The binder covers a mostly helical surface of HPr, a phosphocarrier protein from Bacillota, where exposed hydrophobic side chains lie among charged ones and short loops form the rim.

Target sequence: MVSKKFVIENEQGLHMRPAGVLAKAVTKFESDVTIVYEDKKINAKSLLNIIGACIKCGSEIELVCEGPDEEAALAHATELIESGLGE

Starting antibody Fv: VH: QVQLQESGAGLVKPSETLSLTCGVAGGSGSISIDSWIRQPPGKGLEWIGEILDGIIINYNPSLKSRVTISVDTSKSQFSLKLSSVTAADTAVYYCARTEITDDLDFVFHYWGQGTLVTVSS VL: DIQMTQSPSILSASVGDRVTITCRASQSVYRDLAWYQQKPGKAPTLVIYDASNLKSGVPSRFSGTESGTEFTLTISSLQPDDFATYYCQQSYKYPHTFGQGTKLEIK

Predicted starting complex, target first:
Amino acid sequence: MVSKKFVIENEQGLHMRPAGVLAKAVTKFESDVTIVYEDKKINAKSLLNIIGACIKCGSEIELVCEGPDEEAALAHATELIESGLGE
Amino acid sequence: QVQLQESGAGLVKPSETLSLTCGVAGGSGSISIDSWIRQPPGKGLEWIGEILDGIIINYNPSLKSRVTISVDTSKSQFSLKLSSVTAADTAVYYCARTEITDDLDFVFHYWGQGTLVTVSS
Amino acid sequence: DIQMTQSPSILSASVGDRVTITCRASQSVYRDLAWYQQKPGKAPTLVIYDASNLKSGVPSRFSGTESGTEFTLTISSLQPDDFATYYCQQSYKYPHTFGQGTKLEIK
Repeated sequence: MVSKKFVIENEQGLHMRPAGVLAKAVTKFESDVTIVYEDKKINAKSLLNIIGACIKCGSEIELVCEGPDEEAALAHATELIESGLGE
Repeated sequence: QVQLQESGAGLVKPSETLSLTCGVAGGSGSISIDSWIRQPPGKGLEWIGEILDGIIINYNPSLKSRVTISVDTSKSQFSLKLSSVTAADTAVYYCARTEITDDLDFVFHYWGQGTLVTVSS
Repeated sequence: DIQMTQSPSILSASVGDRVTITCRASQSVYRDLAWYQQKPGKAPTLVIYDASNLKSGVPSRFSGTESGTEFTLTISSLQPDDFATYYCQQSYKYPHTFGQGTKLEIK
């Protein structure tokens, strides 16, 4: 199990488009990918779950990856989050 | 089934404002992205902008200073205004809808039939 | 902006031919690439999404592949209904952009 914390810098938060970029980035990995936000556990492979969490600009999240490719999943998601999730 | 229909004036004078409305039928309760796309005669497609779930609006930077996209949820409509038009704005204008699901395909699932707007004296 | 460059601009082919259309992105768009078909006087219709996935109802003679920033649409045995203009489109990064189009004509 590996994890990393991020502050969401997207102006409208982790809304539809950046949420979609993140979900698509992690869907290809076998590992479970979970967003931990305000004691909620959100399936990072589900766009609808991410949107429903209403994660705002400036929020801290923890991305938790657990499985056979957990390090690759976290590295790829980190690349996309730090690149602005298409924004 | 979602159906989209563009409406508005087909002829606009230079320097005036192009104004179109897209009526949407059949897509109740879905999270969606509503978009405007244009195609000059004999040329390719250009994304104009979008409304995400009726709330967040994004514009193509090339048009941002002249474009306004808005929504009227009570009429199931969204609209395009493009100010200060020139002959270069002559195009077929399409509205389009993207339905948001866990299939993660951010594509234009539904298109209107398109409406030609000509900018001419 | 991410430029999408299609080649060729015009492709002449006969019924039964195998044809390939290429689209290159100026930077990575990952798998956020769609192919649309457009017939004269009509709106575009989706053929391929996520670089390689067929839209439901699209004939299996259509396929999409990717390698890095290069994407390919292939029609394995061209049918009369397939003569149209084809556009690639990236939805990874704002603003969303289309290729300039490839017109597939009867030879």

Heavy- and light-chain residues carry the prefixes H: and L:, target residues have none, and numbering runs sequentially along each chain. Every structure and change in binding here is a computed estimate, presumably sensible but never measured. Each round edits the incumbent, the best design so far.

Round 1: what do H:Glu50Trp, H:Leu104Met, H:Asp105Glu and L:Tyr30Asn do to the starting design?

Result: Computed binding goes down, and the edits are dropped. The antibody sits differently, without the salt bridge from H:Glu50 to Arg17 or the packing of H:Leu104 against Ala23, Lys24, Thr27 and Leu47. H:Glu105 and L:Asn30 hydrogen-bond to the backbone of Met16 and Cys57 respectively, which apparently does not compensate.

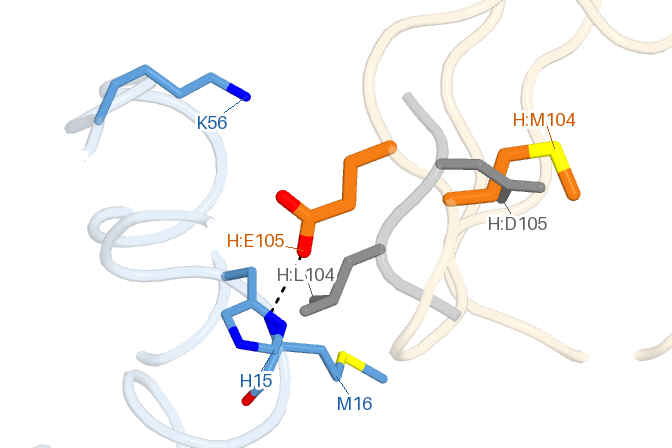
H:Leu104Met and H:Asp105Glu near His15, Met16 and Lys56, with the old binder laid onto the new pose, old side chains gray, new ones orange and target residues blue. Dashes in these pictures mark polar contacts in a single prediction; a bond that most other predictions lack is treated as absent in the text.

Round 2: how does L:Asn53Ser fare?

Result: Predicted affinity is essentially unchanged, so the incumbent stays. Neither side chain keeps in contact with the target from this CDR-L2 position, which probably explains the indifference.

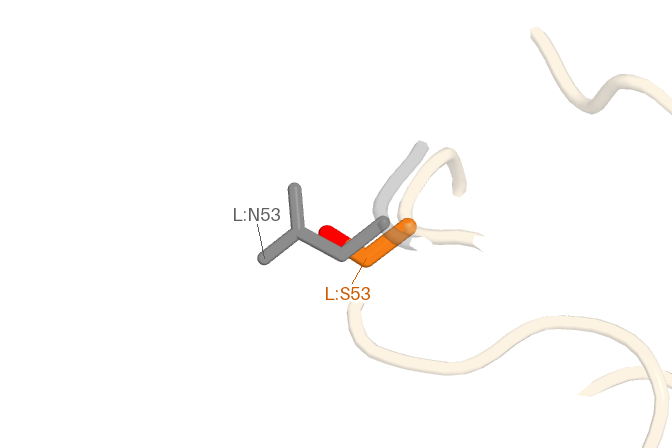
L:Asn53Ser, with no target residue near enough to draw.

Round 3: what follows from H:Glu50Arg, H:Asp53Thr, H:Phe106Tyr and L:Tyr94Ile?

Result: The variant is predicted to bind far worse and cannot be placed reliably. Arginine puts a positive charge where glutamate pairs with Arg17, while tyrosine adds a hydroxyl to a ring nestled among Met16, Arg17, Gly20 and Leu47. Either could hurt, but neither is tested alone.

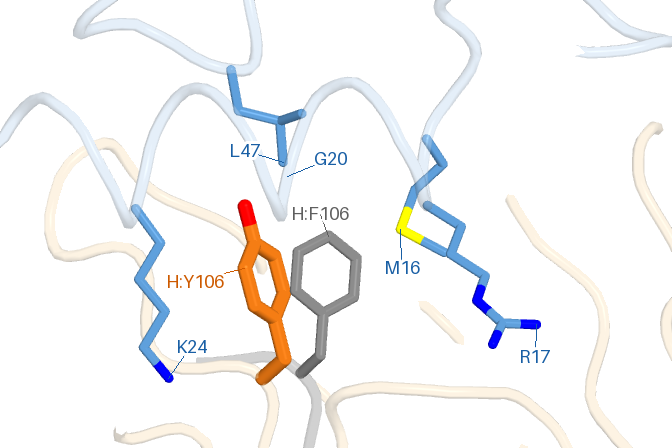
H:Phe106Tyr with Met16, Arg17, Gly20, Lys24 and Leu47.

Round 4: what about H:Leu52Trp?

Result: Predicted affinity decreases sharply. In the incumbent, this CDR-H2 leucine rests against Met16 and Arg17. With tryptophan no convincing complex emerges, suggesting that the space is too tight for its large, rigid ring system.

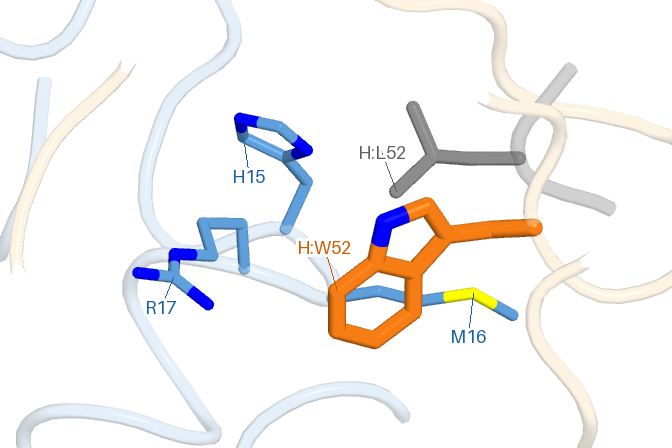
H:Leu52Trp beside His15, Met16 and Arg17.

Round 5: how does the design respond to L:Lys93Thr?

Result: Computed binding goes down a long way. The CDR-L3 lysine lies against Gly86, whereas threonine touches and hydrogen-bonds to Gln12 in an altered pose. The shorter, branched side chain may support the original arrangement less well, despite finding a polar partner.

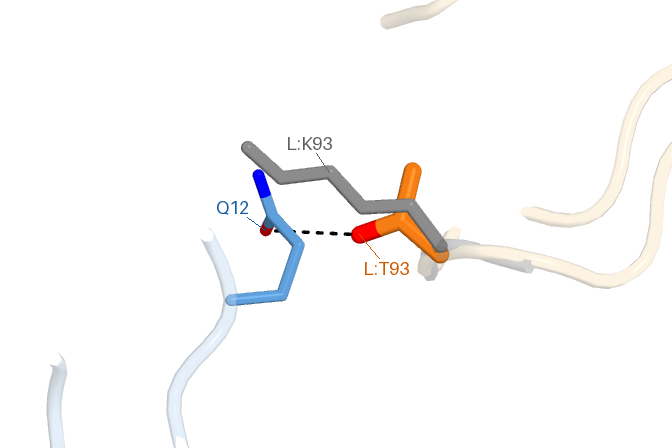
L:Lys93Thr and Gln12, with the old binder superimposed on the new pose.

Round 6: what happens with H:Glu50Asp, H:Asp105Tyr, L:Lys93Leu and L:His96Gln?

Result: Predicted affinity decreases greatly, and the pose becomes uncertain. Partners of Arg17 change on both chains: aspartate keeps the charge of H:Glu50 with less reach, and glutamine removes the ring of L:His96. A poorer fit around Arg17 is plausible, though the other edits may contribute.

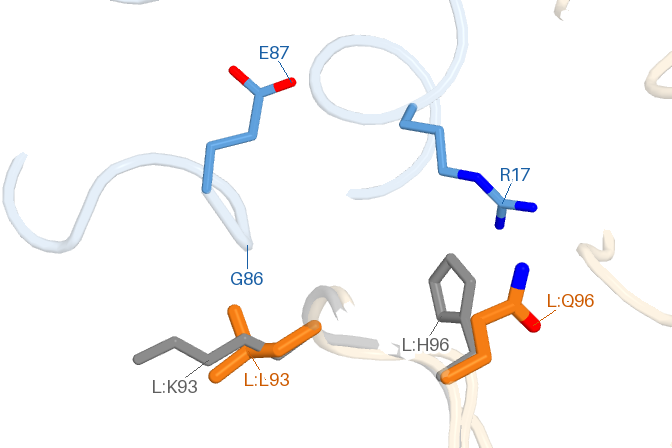
L:Lys93Leu and L:His96Gln near Arg17, Gly86 and Glu87, with the variant laid onto the incumbent's pose.

Round 7: what is the effect of H:Ser32Arg?

Result: The design is predicted to bind much worse, with no dependable pose. The serine only grazes Met16, so lost contacts do not explain this. A long, charged side chain might disturb CDR-H1, whose flanking H:Ile31 and H:Ile33 both press on Met16.

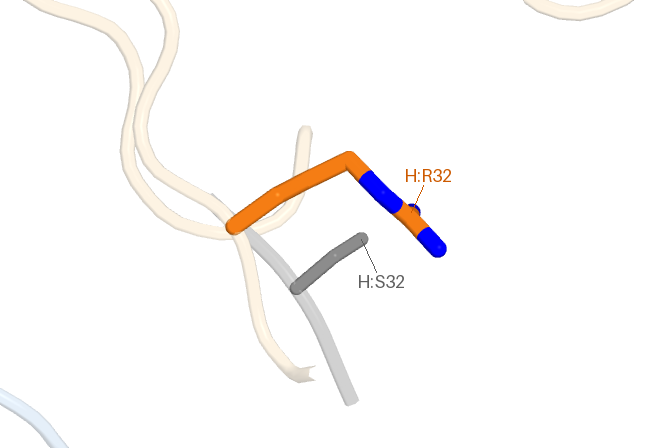
H:Ser32Arg, with no target residue within drawing range.

Round 8: where does H:Leu104Tyr lead?

Result: Computed binding goes down steeply, and no clear docking remains. This CDR-H3 leucine fits against Ala23, Lys24, Thr27 and Leu47 while its backbone hydrogen-bonds to Lys24. A longer, flat side chain with a polar tip probably cannot reproduce that fit.

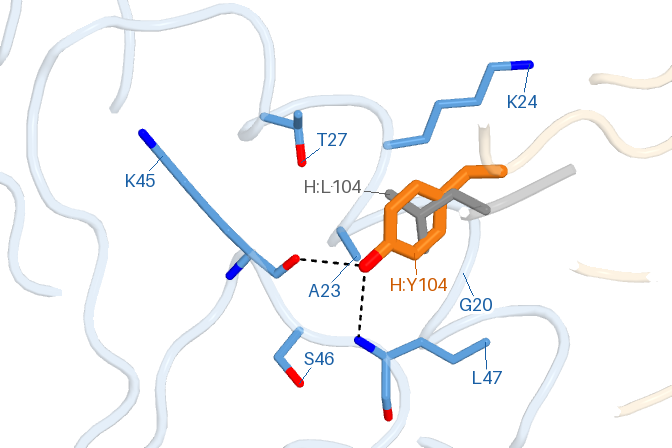
H:Leu104Tyr among target residues including Ala23, Lys24, Thr27 and Leu47.

Round 9: how do H:Leu52Lys, H:Asp102Glu, L:Tyr92Val and L:Tyr94Trp perform together?

Result: They bring a large decrease in predicted affinity and leave the placement unresolved. H:Asp102 hydrogen-bonds to Ser46 and the backbone of Leu47 and Leu48, a geometry that glutamate's extra carbon could spoil. Lysine also brings positive charge toward Arg17, and valine removes the ring covering Val21, Leu80 and Gly86, so the cause is ambiguous.

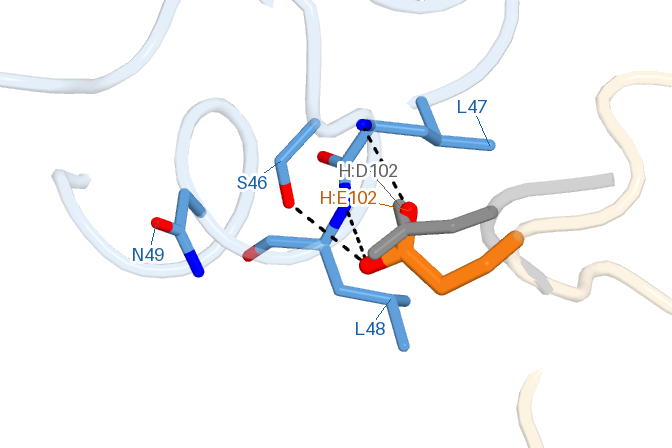
H:Asp102Glu next to Ser46, Leu47, Leu48 and Asn49.

Round 10: what comes of H:Ile31Ser, H:Ser32Thr, H:Ile56Leu and L:Lys93Arg?

Result: This combination is predicted to bind far worse and lacks a trustworthy pose. Serine removes hydrophobic bulk beside Met16. The other edits look conservative, but they reshape H:Ile56, which lies on Gln12 and His15, and L:Lys93, which meets Gly86. None can be singled out.

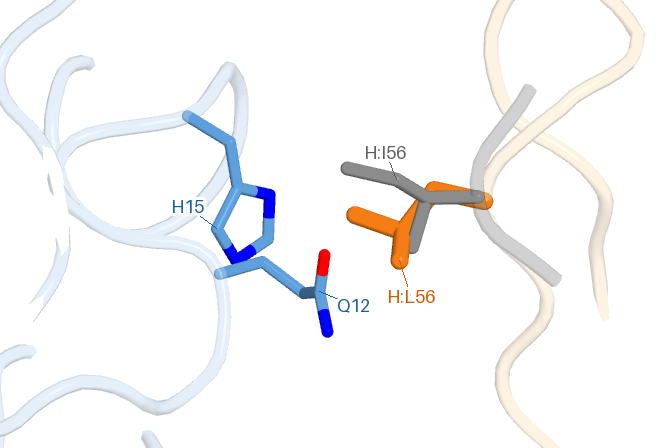
H:Ile56Leu with Gln12 and His15.

Round 11: what do H:Ser32Thr, L:Tyr30Arg, L:Asp32Glu and L:Tyr94Arg bring?

Result: Computed binding goes down heavily, and the complex is poorly defined. The edits remove the tyrosine ring from His76 and Leu80 and lengthen the acid paired with Lys24. Added arginines may also be unwelcome near the positive Arg17 and Lys24.

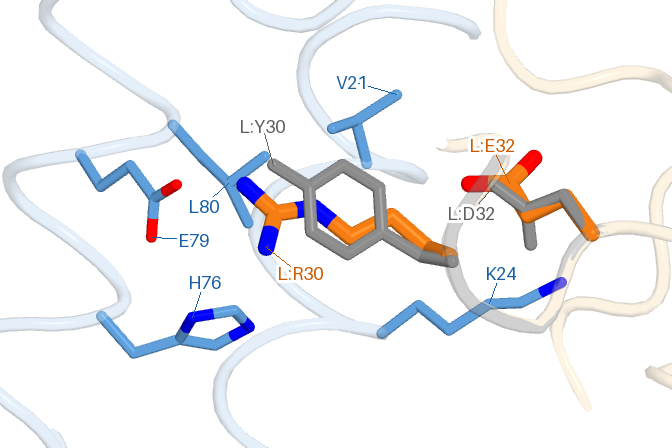
L:Tyr30Arg and L:Asp32Glu near Val21, Lys24, His76, Glu79 and Leu80, with the variant overlaid on the incumbent's pose.

Round 12: how about H:Ser32Met, H:Asp102Pro, L:Ser91Thr and L:Tyr92Arg?

Result: Predicted affinity decreases drastically, with no credible docking. Proline cannot make the aspartate's side-chain hydrogen bonds around Ser46, and arginine puts charge where a ring covers hydrophobic Val21 and Leu80. Both are likely costs, though not separable here.

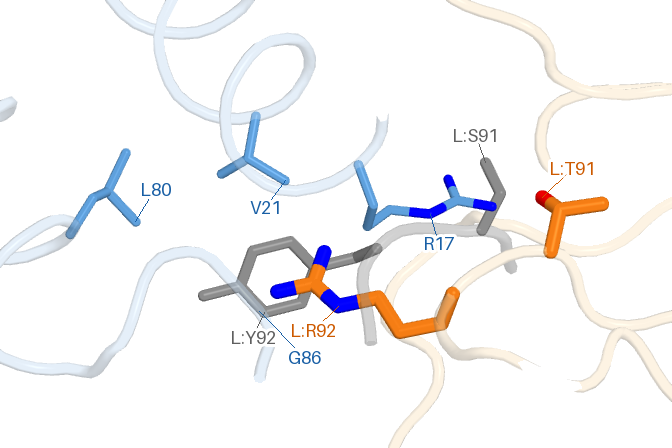
L:Tyr92Arg and L:Ser91Thr with Arg17, Val21, Leu80 and Gly86.

Round 13: what happens after H:Asp53Tyr, H:Ile56Leu, H:Phe106Asn and L:Ser91Arg?

Result: The antibody is predicted to bind much worse, and its position is in doubt. Small, polar asparagine is unlikely to fill the space of H:Phe106 between Met16, Arg17, Gly20 and Leu47. The new arginine, replacing a serine that brushes Arg17, could add repulsion.

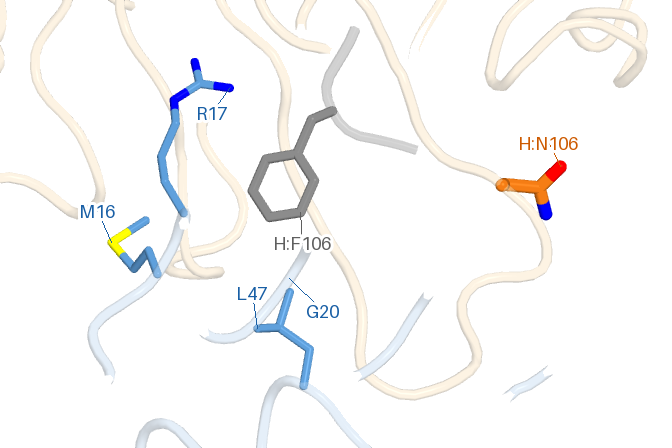
H:Phe106Asn near Met16, Arg17, Gly20 and Leu47, with the variant placed in the incumbent's pose.

Round 14: what does L:His96Phe do?

Result: Computed binding goes up greatly, and this variant replaces the starting design as the incumbent. Histidine both touches and hydrogen-bonds to Arg17, while phenylalanine keeps only the packing. A larger, nonpolar ring may make a better surface for an arginine whose charge already has a partner in H:Glu50.

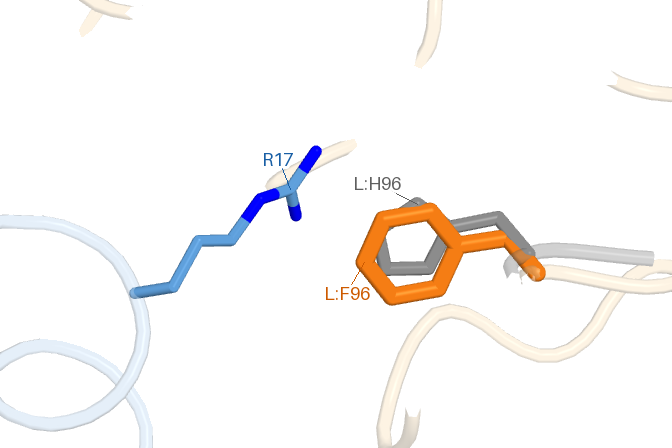
L:His96Phe beside Arg17.

Round 15: how does L:Tyr30Gly compare with the new incumbent?

Result: Predicted affinity decreases markedly, and the edit is discarded. Glycine loses the packing against His76 and Leu80 and the hydrogen bond to Glu79. L:Tyr92 also lets go of Val21 and Gly86, suggesting that L:Tyr30 helps hold it in place. A new hydrogen bond from L:Tyr94 to Arg17 does not make up the difference.

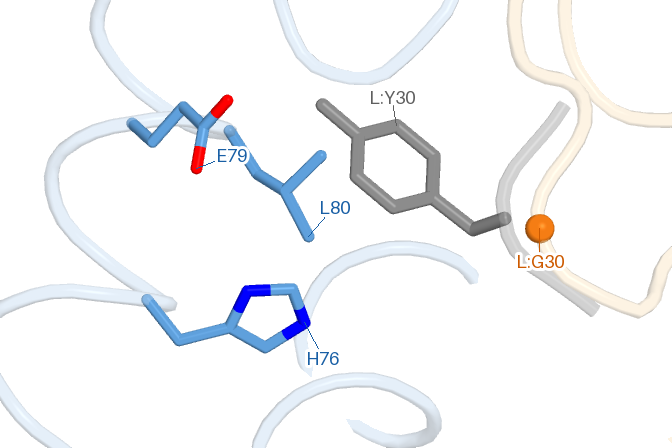
L:Tyr30Gly with His76, Glu79 and Leu80.

Round 16: what follows from H:Asp103Asn, L:Asp32Asn, L:Tyr92Phe and L:Tyr94Ala?

Result: The design is predicted to bind better, and all four edits join the incumbent. L:Asn32 trades a salt bridge with Lys24 for a hydrogen bond and packing, and L:Phe92 reaches Leu80 as well as Val21 and Gly86. L:Ala94 only skims Gly86, giving up a backbone hydrogen bond there and the tyrosine's contacts with Arg17 and Glu87. H:Asn103, like the aspartate, has no lasting target contact. Improved packing may outweigh the losses, but no single edit can take the credit.

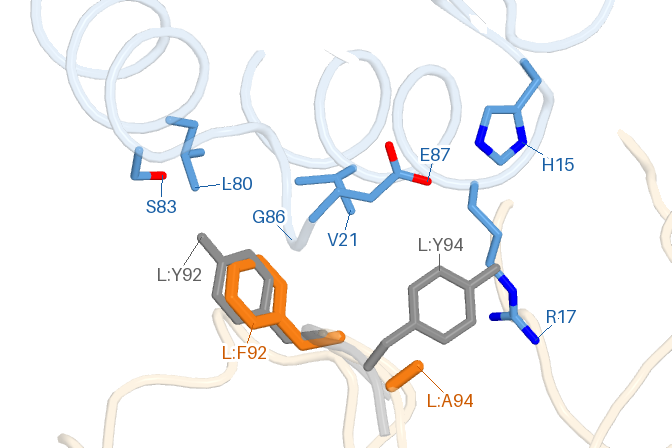
L:Tyr92Phe and L:Tyr94Ala among target residues including Arg17, Val21, Leu80, Gly86 and Glu87.

Round 17: what is the effect of H:Ile100Thr, H:Asp102Glu, L:Lys93Gly and L:Phe96His?

Result: Computed binding goes down sharply, so the incumbent stands. H:Thr100 keeps Leu47 but loses Met16, H:Glu102 lacks the aspartate's hydrogen bonds, and L:Gly93 scarcely reaches Gly86. H:Phe106 also leaves Arg17, although H:Ile31 gains Leu48. Histidine restores its hydrogen bond to Arg17 but reverses the edit favored in round 14, probably adding to the decline.

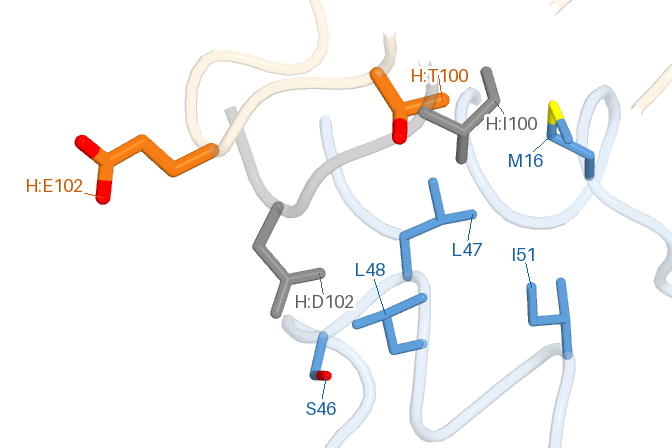
H:Asp102Glu and H:Ile100Thr with Met16, Ser46, Leu47, Leu48 and Ile51.

Round 18: how does H:Ser32Val fare?

Result: Predicted affinity holds about level, and the edit is not kept. Serine has no stable contact in the incumbent, and valine merely brushes Met16. The position seems to accept a compact side chain, unlike the arginine of round 7, while contributing little directly.

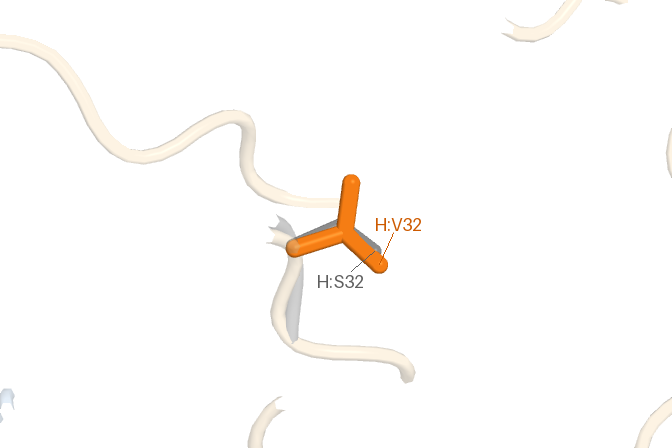
H:Ser32Val, with no target residue close enough to show.

The best design overall comes from round 16 and is predicted to bind far better than the start. It carries H:Asp103Asn, L:Asp32Asn, L:Tyr92Phe, L:Tyr94Ala and L:His96Phe.

Final sequence: VH: QVQLQESGAGLVKPSETLSLTCGVAGGSGSISIDSWIRQPPGKGLEWIGEILDGIIINYNPSLKSRVTISVDTSKSQFSLKLSSVTAADTAVYYCARTEITDNLDFVFHYWGQGTLVTVSS VL: DIQMTQSPSILSASVGDRVTITCRASQSVYRNLAWYQQKPGKAPTLVIYDASNLKSGVPSRFSGTESGTEFTLTISSLQPDDFATYYCQQSFKAPFTFGQGTKLEIK

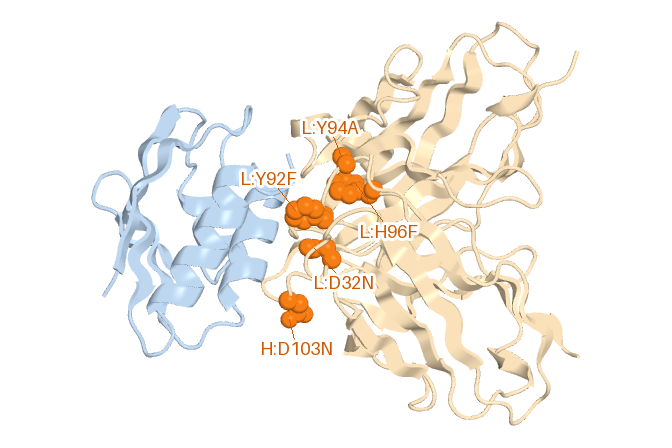
The whole final complex, with the target pale blue, the binder pale orange and side chains that differ from the start as orange spheres.

What does this target want from a binder?

The predictions favor hydrophobic cover for Met16 and Leu47, supplied by H:Ile31, H:Ile33, H:Leu52, H:Ile100, H:Leu104 and H:Phe106. Around Arg17 they favor an acid, H:Glu50, together with a nonpolar ring, L:Phe96, the only improvement traced to a single edit. The short carboxylate of H:Asp102 appears to suit Ser46 and the adjoining backbone.

On the light-chain side, the preferred design sets the aromatic rings of L:Tyr30 and L:Phe92 over Val21, His76 and Leu80. It keeps L:Lys93 against Gly86 and meets Lys24 with acidic L:Asp50 and polar L:Asn32.

Single edits argue against large aromatics in place of H:Leu52 or H:Leu104, arginine at H:Ser32, threonine at L:Lys93 and glycine at L:Tyr30. Combined edits caution, less firmly, against positive charge near Arg17 and against lengthening H:Asp102. Across this surface, the predictions seem to favor well-fitted packing over simply adding hydrogen bonds.